# Substitutions in a minibinder against a Cof family protein from Streptococcus

The target is a Cof family protein from Streptococcus, and the binder is a 73-residue minibinder.

Target sequence: MAIKLIATDMDGTFLDKNSQFDAERLKNLLEMAAEKGIYFVVASGRAVQSLKSLFAEFKDQVIFLGENGSEVEYRGKTLYEELMPKELYLEILEKIKKSHFKNADTVHLSGKNAAYMLSSIDDEYRAFLEHYYPTIVEVENFESIEDEIFKLGANFAADQVFEASQWLTQEIEDVVSMTSGYECLDVMLDHVNKGTGLSHLCEVLGISASEVIAFGDNYNDEHMLHFAGTAVAPENAVPEIKELANLIIADHDTGSVMAYMEEIVCQSN

Starting design: ELLALIRYYAGLALFRIYNAENEEIRRKYRKMFYLFQDLKVIFRRLSPEKKEKYFDEYKNIFLELVEQFNAIR

Predicted structure:
Amino acid sequence: MAIKLIATDMDGTFLDKNSQFDAERLKNLLEMAAEKGIYFVVASGRAVQSLKSLFAEFKDQVIFLGENGSEVEYRGKTLYEELMPKELYLEILEKIKKSHFKNADTVHLSGKNAAYMLSSIDDEYRAFLEHYYPTIVEVENFESIEDEIFKLGANFAADQVFEASQWLTQEIEDVVSMTSGYECLDVMLDHVNKGTGLSHLCEVLGISASEVIAFGDNYNDEHMLHFAGTAVAPENAVPEIKELANLIIADHDTGSVMAYMEEIVCQSN
Amino acid sequence: ELLALIRYYAGLALFRIYNAENEEIRRKYRKMFYLFQDLKVIFRRLSPEKKEKYFDEYKNIFLELVEQFNAIR
Repeated sequence: MAIKLIATDMDGTFLDKNSQFDAERLKNLLEMAAEKGIYFVVASGRAVQSLKSLFAEFKDQVIFLGENGSEVEYRGKTLYEELMPKELYLEILEKIKKSHFKNADTVHLSGKNAAYMLSSIDDEYRAFLEHYYPTIVEVENFESIEDEIFKLGANFAADQVFEASQWLTQEIEDVVSMTSGYECLDVMLDHVNKGTGLSHLCEVLGISASEVIAFGDNYNDEHMLHFAGTAVAPENAVPEIKELANLIIADHDTGSVMAYMEEIVCQSN
Repeated sequence: ELLALIRYYAGLALFRIYNAENEEIRRKYRKMFYLFQDLKVIFRRLSPEKKEKYFDEYKNIFLELVEQFNAIR
């Protein structure tokens, strides 16, 4: 079966332990892939604006599947998007505001063109967001936003964030609310994932799942790996992902993912 | 109502993940969380005709997941 698309997760998969990649090797890989008609997709929970910054030198050679599959962009053109409706994120904000959880209006909306925060909130929250977003816009209220919104982030007291995650997930039908254990909680559409994003992309490109190879290491990669005809996991992947994978390669920090991609592209056609 | 029960268990699974006493228990609750979430999304997005036709099947799947969830040690 000929491979026509390579999709990869970033952290724990394509990126090394320092969140970096070998740009010269990637340049050569992408040139060879293009000659053989193979698309290259980066799939991430990060905003597309953040992925474009990380891959700035390759912006016309890489397909960006960001916001956990809610936005897919290629060469400046949106190929697929699934928006968090204004009514929904305003409802979530209202529920947080009326709750017993201490949030101090430290909320933001992740949009196509910027992350949006309230202008009334101090510079500490802006500094926090600058770790995740290249463009941040301060607004007087969220109702005035004219951008397309994909997810909501909210900070809670460290001793409340787990309960808040449970509460929002139970309270609002169309979302899931998750945290990594810090103060920050992400609220996302529950029906969008890297698999649905990749499936829509493949539909647009006329590519079947059997022509897709995907790389991933963690639970948010499960749907993408299940969709792809060939699923590859690095040794550092969680057990459930390794059970799903067709092939297990060396730990991500050894450069194993790019090395295997090079093998695939050199052997194609 | 079925959707509300599924959401209840999804949220409970998240809380159990965060408070799991070891990695083995945490992985078990994480698996359950994703199973409840997938079931929620699949059932909610069925047409009204298919929801009625397959309700008992989805309810039984849910009850099996609850049984697995309650068995985690």

Nothing here is measured at the bench: the structures and the effect of every substitution are computed predictions.

## R7M

Problem: The first design replaces Arg7, on the binder's helix 1, with methionine. The arginine side chain hydrogen-bonds to the backbone of the target's Gln170 and packs against Gln170 and Glu173. True or false: relative to the starting design, R7M would favor binding to the target.

Solution: False; it is predicted to disfavor binding. The binder settles in a different pose, where Met7 only grazes the target's Glu240. A likely reason is that methionine has neither the charge to suit Glu173 nor a group that can hydrogen-bond to the Gln170 backbone. The starting design remains the best design so far.

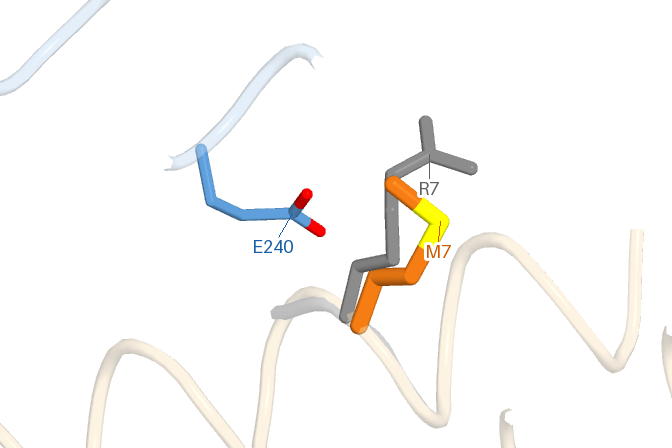
R7M with the old binder laid onto the new pose: old side chain gray, new one orange, target residue Glu240 blue. These views use one predicted model apiece and draw its polar contacts as dashes; only those that persist from model to model count as bonds in the text.

## G11L, F15L and R27W

Problem: This design makes three substitutions at once. On helix 1, Gly11 lightly touches the target's Gln166, Thr169 and Gln170, while Phe15 packs on Phe162, Glu163 and Gln166. On helix 2, Arg27 rests on Pro239. How is the thermodynamic favourability of binding affected by G11L, F15L and R27W together?

Solution: It is predicted to go down, by a large margin. The model gives no trustworthy placement for the variant, so its new contacts cannot be read. Losing the aromatic ring at position 15 may contribute, but the three changes come together and none can be singled out. All three are dropped.

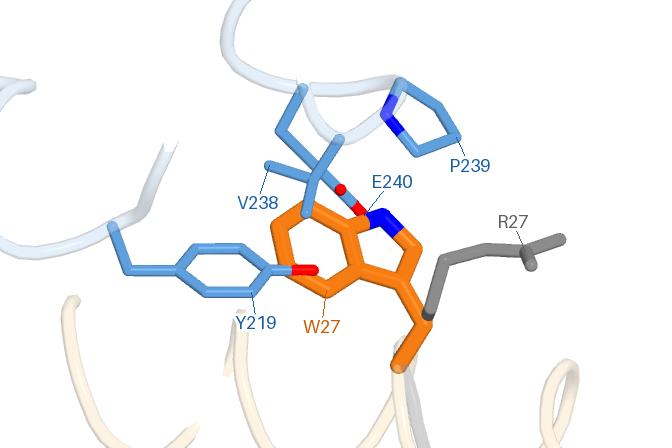
R27W, with the variant laid onto the earlier design's pose, near target residues Tyr219, Val238, Pro239 and Glu240.

## K40R

Problem: Lys40, on helix 2, hydrogen-bonds through its side chain to the backbone of the target's Glu173 and Val175. It also packs on Asp190 and forms a salt bridge with it. Arginine keeps the positive charge. Could K40R weaken the interaction with the target?

Solution: Yes, it likely weakens it, and the predicted drop is large. No reliable pose emerges, so the contacts cannot show why. Since the charge is unchanged, the larger size and different shape of arginine are the likelier problem. Lys40 stays.

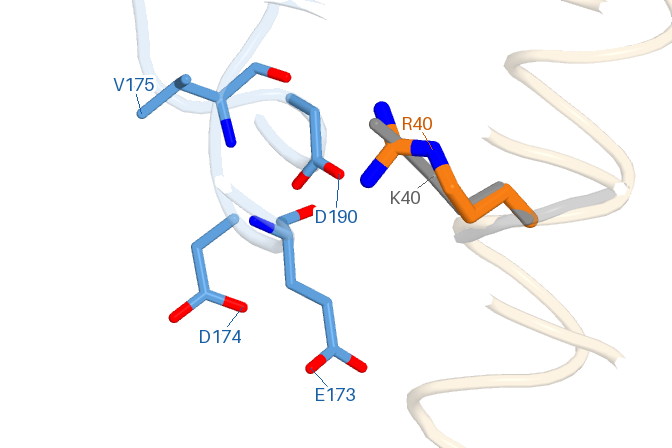
K40R, with the variant laid onto the earlier design's pose, near target residues Glu173, Asp174, Val175 and Asp190.

## R27S

Problem: Arg27, on helix 2, packs on the target's Pro239 and has no other listed contact. Serine is much smaller and uncharged. True or false: relative to the best design so far, R27S would favor binding to the target.

Solution: True; binding is predicted to improve. Ser27 gives up the proline and hydrogen-bonds to the target's Glu240 instead. One plausible reading is that a charged side chain gains little from resting on apolar proline, so a small polar one can replace it cheaply. R27S is carried forward.

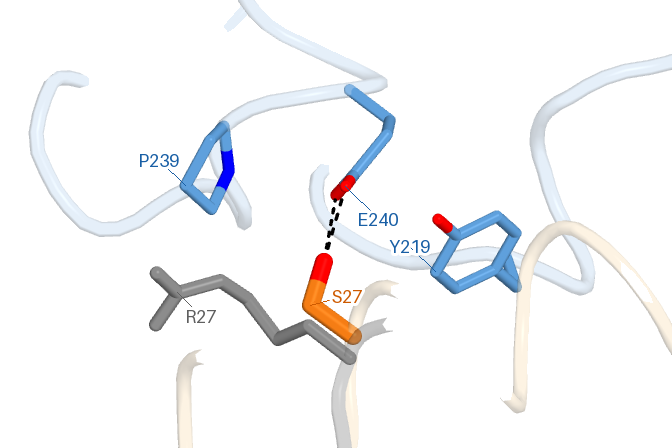
R27S near target residues Tyr219, Pro239 and Glu240.

## L3E, F15Y and R30E

Problem: Here Leu3, on helix 1, just brushes the target's Glu173. Phe15 packs on Phe162, Glu163 and Gln166, and Arg30, on helix 2, packs on Tyr219. How is the thermodynamic favourability of binding affected by L3E, F15Y and R30E together?

Solution: It is expected to go down sharply. The binder shifts to another pose, in which Glu3 and Tyr15 hold no lasting contact with the target and Glu30 hydrogen-bonds to His223. Two new negative charges facing a target surface rich in acidic residues may be part of the cause, but this design cannot separate the three changes. None is kept.

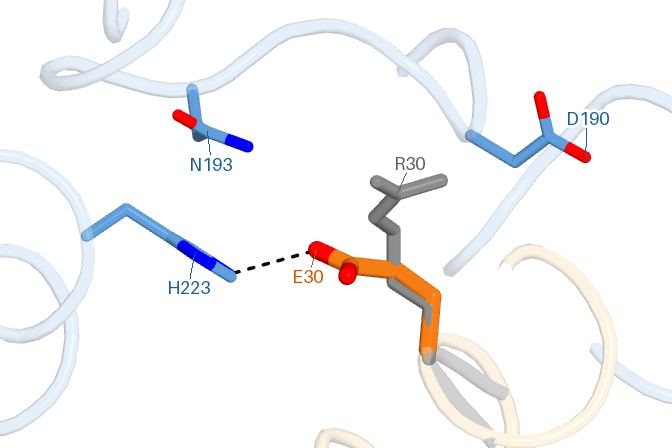
R30E, with the old binder laid onto the new pose, near target residues Asp190, Asn193 and His223.

## F15Y

Problem: Now Phe15 changes alone. Its ring packs on the target's Phe162, Glu163 and Gln166, and tyrosine adds a hydroxyl to that ring. Could F15Y weaken the interaction with the target?

Solution: Unlikely; binding is predicted to stay about the same. Tyr15 packs on the same three residues, probably because the aromatic ring, which both side chains share, does most of the work. With no gain to justify the change, the best design so far keeps Phe15.

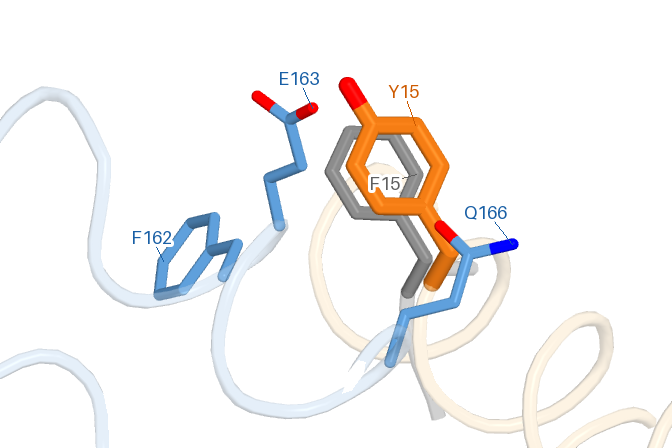
F15Y near target residues Phe162, Glu163 and Gln166.

## V41Y

Problem: Val41, on helix 2, packs on the target's Asp190 and His191, next to Lys40 in the chain. Tyrosine is far larger. True or false: relative to the best design so far, V41Y would favor binding to the target.

Solution: False; it is predicted to disfavor binding strongly. Tyr41 still packs on His191 but no longer on Asp190. Nearby, Lys40 loses its hydrogen bond to the Val175 backbone, and Arg45 loses its packing on His191. The bulk of tyrosine probably disturbs these neighbors. Val41 stays.

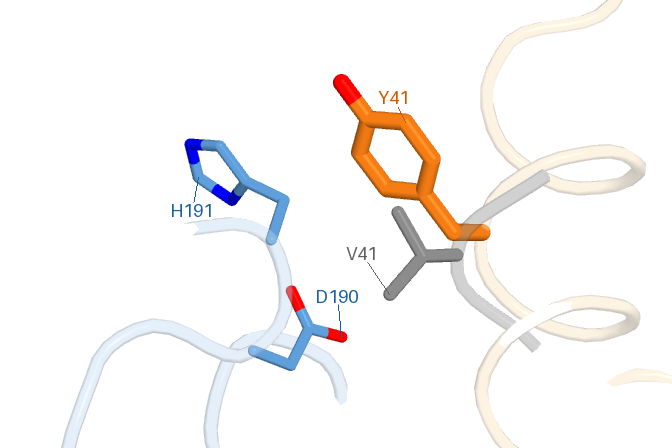
V41Y near target residues Asp190 and His191.

## L12R

Problem: Leu12, on helix 1, makes only slight contact with the target's Gln166 and Gln170. Arginine brings length and a positive charge. How is the thermodynamic favourability of binding affected by L12R?

Solution: It is predicted to go down. Arg12 touches the same two glutamines just as lightly, so the charge buys nothing visible. Meanwhile Phe15 loses its packing on Phe162 and Glu163, which may account for the drop, though the contacts don't show how Arg12 causes it. Leu12 is retained.

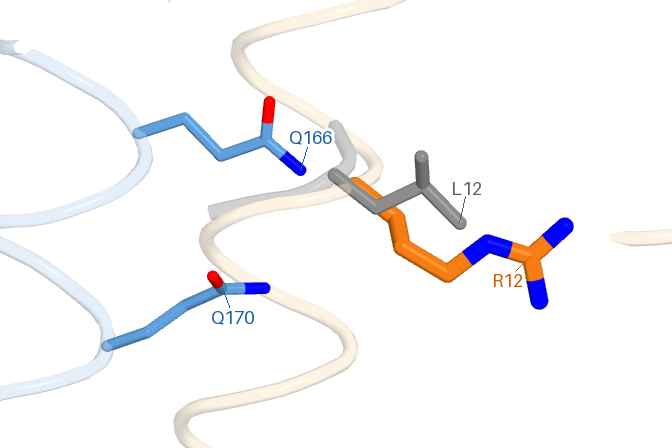
L12R near target residues Gln166 and Gln170.

## R7A

Problem: Position 7 returns, this time with alanine. Arg7 hydrogen-bonds to the backbone of the target's Gln170 and packs on Gln170 and Glu173. Could R7A weaken the interaction with the target?

Solution: Yes, it likely weakens it, and by a wide margin. The pose changes again, leaving Ala7 packed on Glu240. Like methionine, alanine can offer neither positive charge nor a side-chain hydrogen bond, which probably explains why both fall short. Arg7 remains.

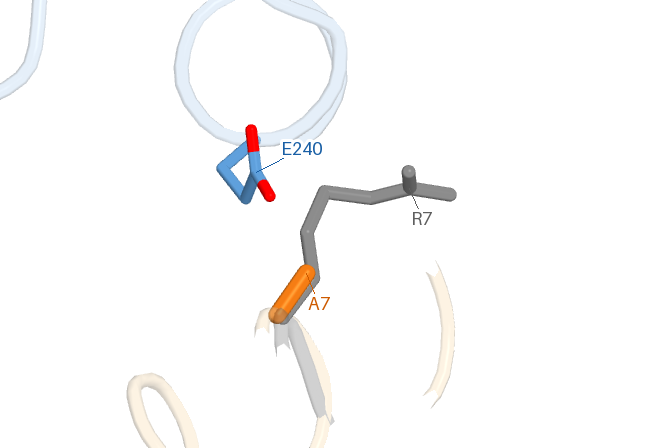
R7A, with the old binder laid onto the new pose, near target residue Glu240.

## G11N, Y18F and R45K

Problem: On helix 1, Gly11 lightly touches the target's Gln166, Thr169 and Gln170. Tyr18 packs on Phe162, Ser165 and Thr179, with side-chain hydrogen bonds to Ser165 and to the backbone of Thr179. On helix 2, Arg45 packs on His191. True or false: relative to the best design so far, G11N, Y18F and R45K together would favor binding to the target.

Solution: False; the trio is predicted to disfavor binding severely. The variant has no dependable pose, so its contacts stay unknown. Phenylalanine lacks the hydroxyl that tyrosine needs for those hydrogen bonds, a plausible cost, but the blame cannot be divided among the three. All are set aside.

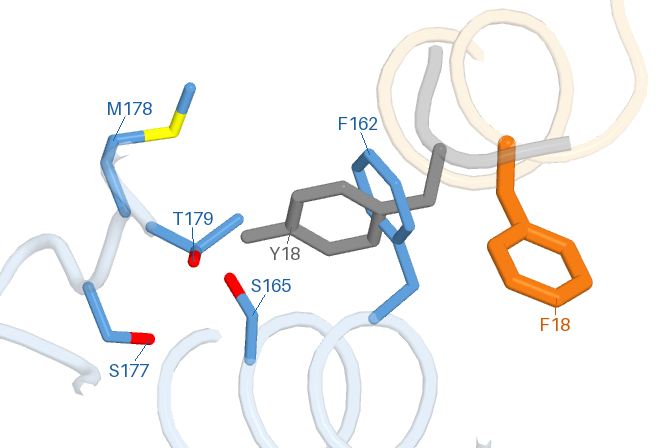
Y18F near target residues Phe162, Ser165, Ser177, Met178 and Thr179.

## Q37L

Problem: Gln37, on helix 2, lightly touches the target's Thr169, Val175, Val176 and Asp190. Leucine is similar in size but apolar. How is the thermodynamic favourability of binding affected by Q37L?

Solution: It is predicted to go up. Leu37 packs firmly on Val176, and the likely reason is simple: an apolar side chain suits an apolar valine better than a polar amide does. Q37L joins R27S in the best design so far.

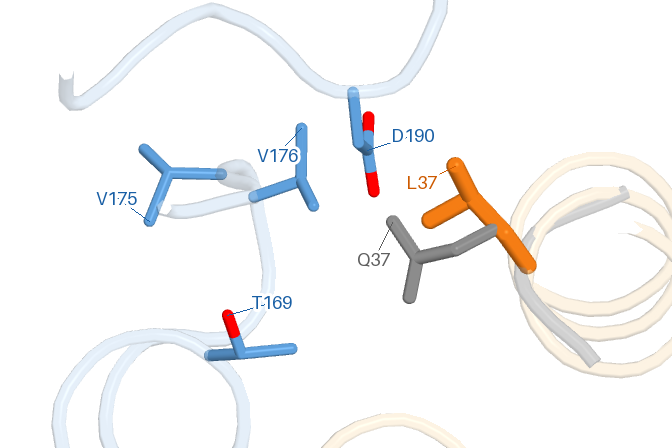
Q37L near target residues Thr169, Val175, Val176 and Asp190.

## L12E, R44K and Y58F

Problem: Leu12, on helix 1, grazes the target's Gln166 and Gln170. Arg44, on helix 2, packs on Glu173 and Asp174 and forms salt bridges with Asp174 and Asp190. Tyr58, on helix 3, has no lasting contact with the target. Could L12E, R44K and Y58F together weaken the interaction with the target?

Solution: Unlikely; together they are predicted to strengthen it. Glu12 hydrogen-bonds to Gln166. Lys44 keeps both salt bridges and its packing on Glu173, while Phe58 still touches nothing. Elsewhere, Arg7 gains a salt bridge with Glu173, though Glu1 now sits near that same residue with a like charge. The new polar contacts may help, but the gain belongs to the set. All three are carried forward.

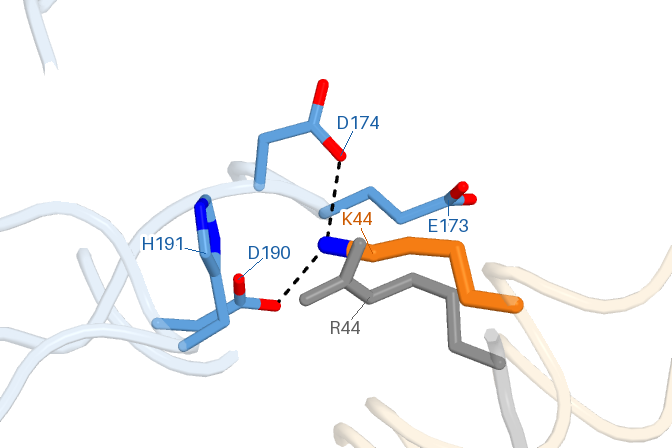
R44K near target residues Glu173, Asp174, Asp190 and His191.

## L37E

Problem: Leu37, introduced earlier on helix 2, packs on the target's Val176. Glutamate puts a negative charge there. True or false: relative to the best design so far, L37E would favor binding to the target.

Solution: False; it is predicted to disfavor binding by a large margin. The model finds no convincing pose, so the contacts are silent. A charged group is probably a poor partner for valine, and Asp190 close by is negative too. Leu37 stays.

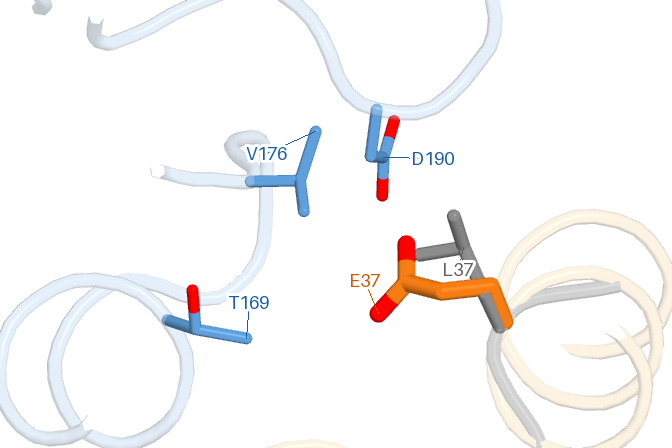
L37E, with the variant laid onto the earlier design's pose, near target residues Thr169, Val176 and Asp190.

## S27R

Problem: This substitution restores the original arginine at position 27, on helix 2. In the best design so far, Ser27 only skims the target's Glu240. How is the thermodynamic favourability of binding affected by S27R?

Solution: It is predicted to be essentially unaffected. Arg27 packs on Pro239 and Glu240, yet these extra contacts bring no expected gain. The earlier advantage of serine may therefore depend on the rest of the sequence, and the contacts do not settle why. Ser27 is kept.

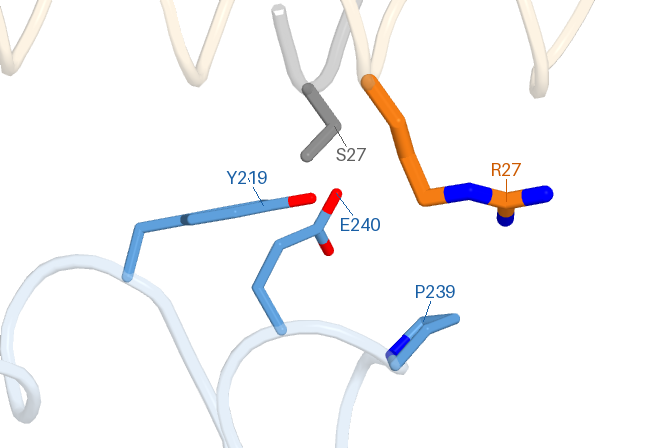
S27R near target residues Tyr219, Pro239 and Glu240.

## The best design overall

The best design overall carries R27S, Q37L, L12E, R44K and Y58F, and is predicted to bind far better than the starting design.

Final design: ELLALIRYYAGEALFRIYNAENEEIRSKYRKMFYLFLDLKVIFKRLSPEKKEKYFDEFKNIFLELVEQFNAIR

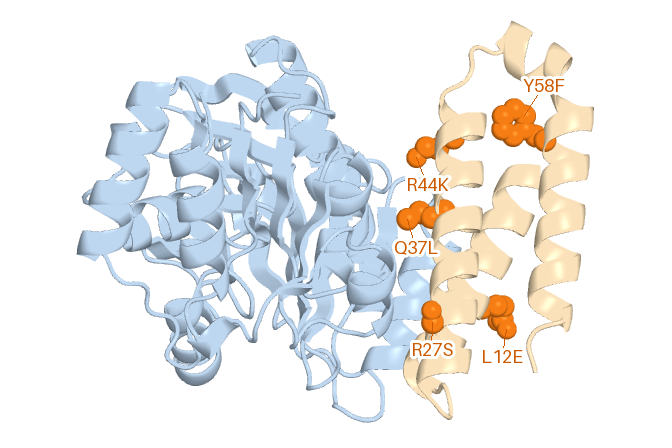
The whole final complex, with the target pale blue, the binder pale orange, and the side chains that differ from the start shown as orange spheres.

## What this target wants from a binder

The predictions favor positive charge facing the target's acidic Glu173, Asp174 and Asp190. Position 7 wants arginine, since both methionine and alanine fare worse. Position 40 wants lysine specifically, as even arginine does badly. Position 44 appears to accept arginine or lysine, although lysine is tested only alongside other changes.

Apolar and aromatic side chains suit other spots. Position 37 favors leucine against Val176, over glutamine and especially over glutamate. Position 15 takes phenylalanine or tyrosine equally well; leucine is seen only in a failed trio. Position 41 favors compact valine over bulky tyrosine. Tyr18 makes several contacts worth keeping, but its own contribution is never isolated.

Position 12 disfavors arginine, while glutamate looks promising as part of a successful set. Position 27 is tolerant, with serine and arginine close to even in the later design.

The predictions advise against removing the positive charge at position 7, placing a negative one at position 37, or crowding position 41.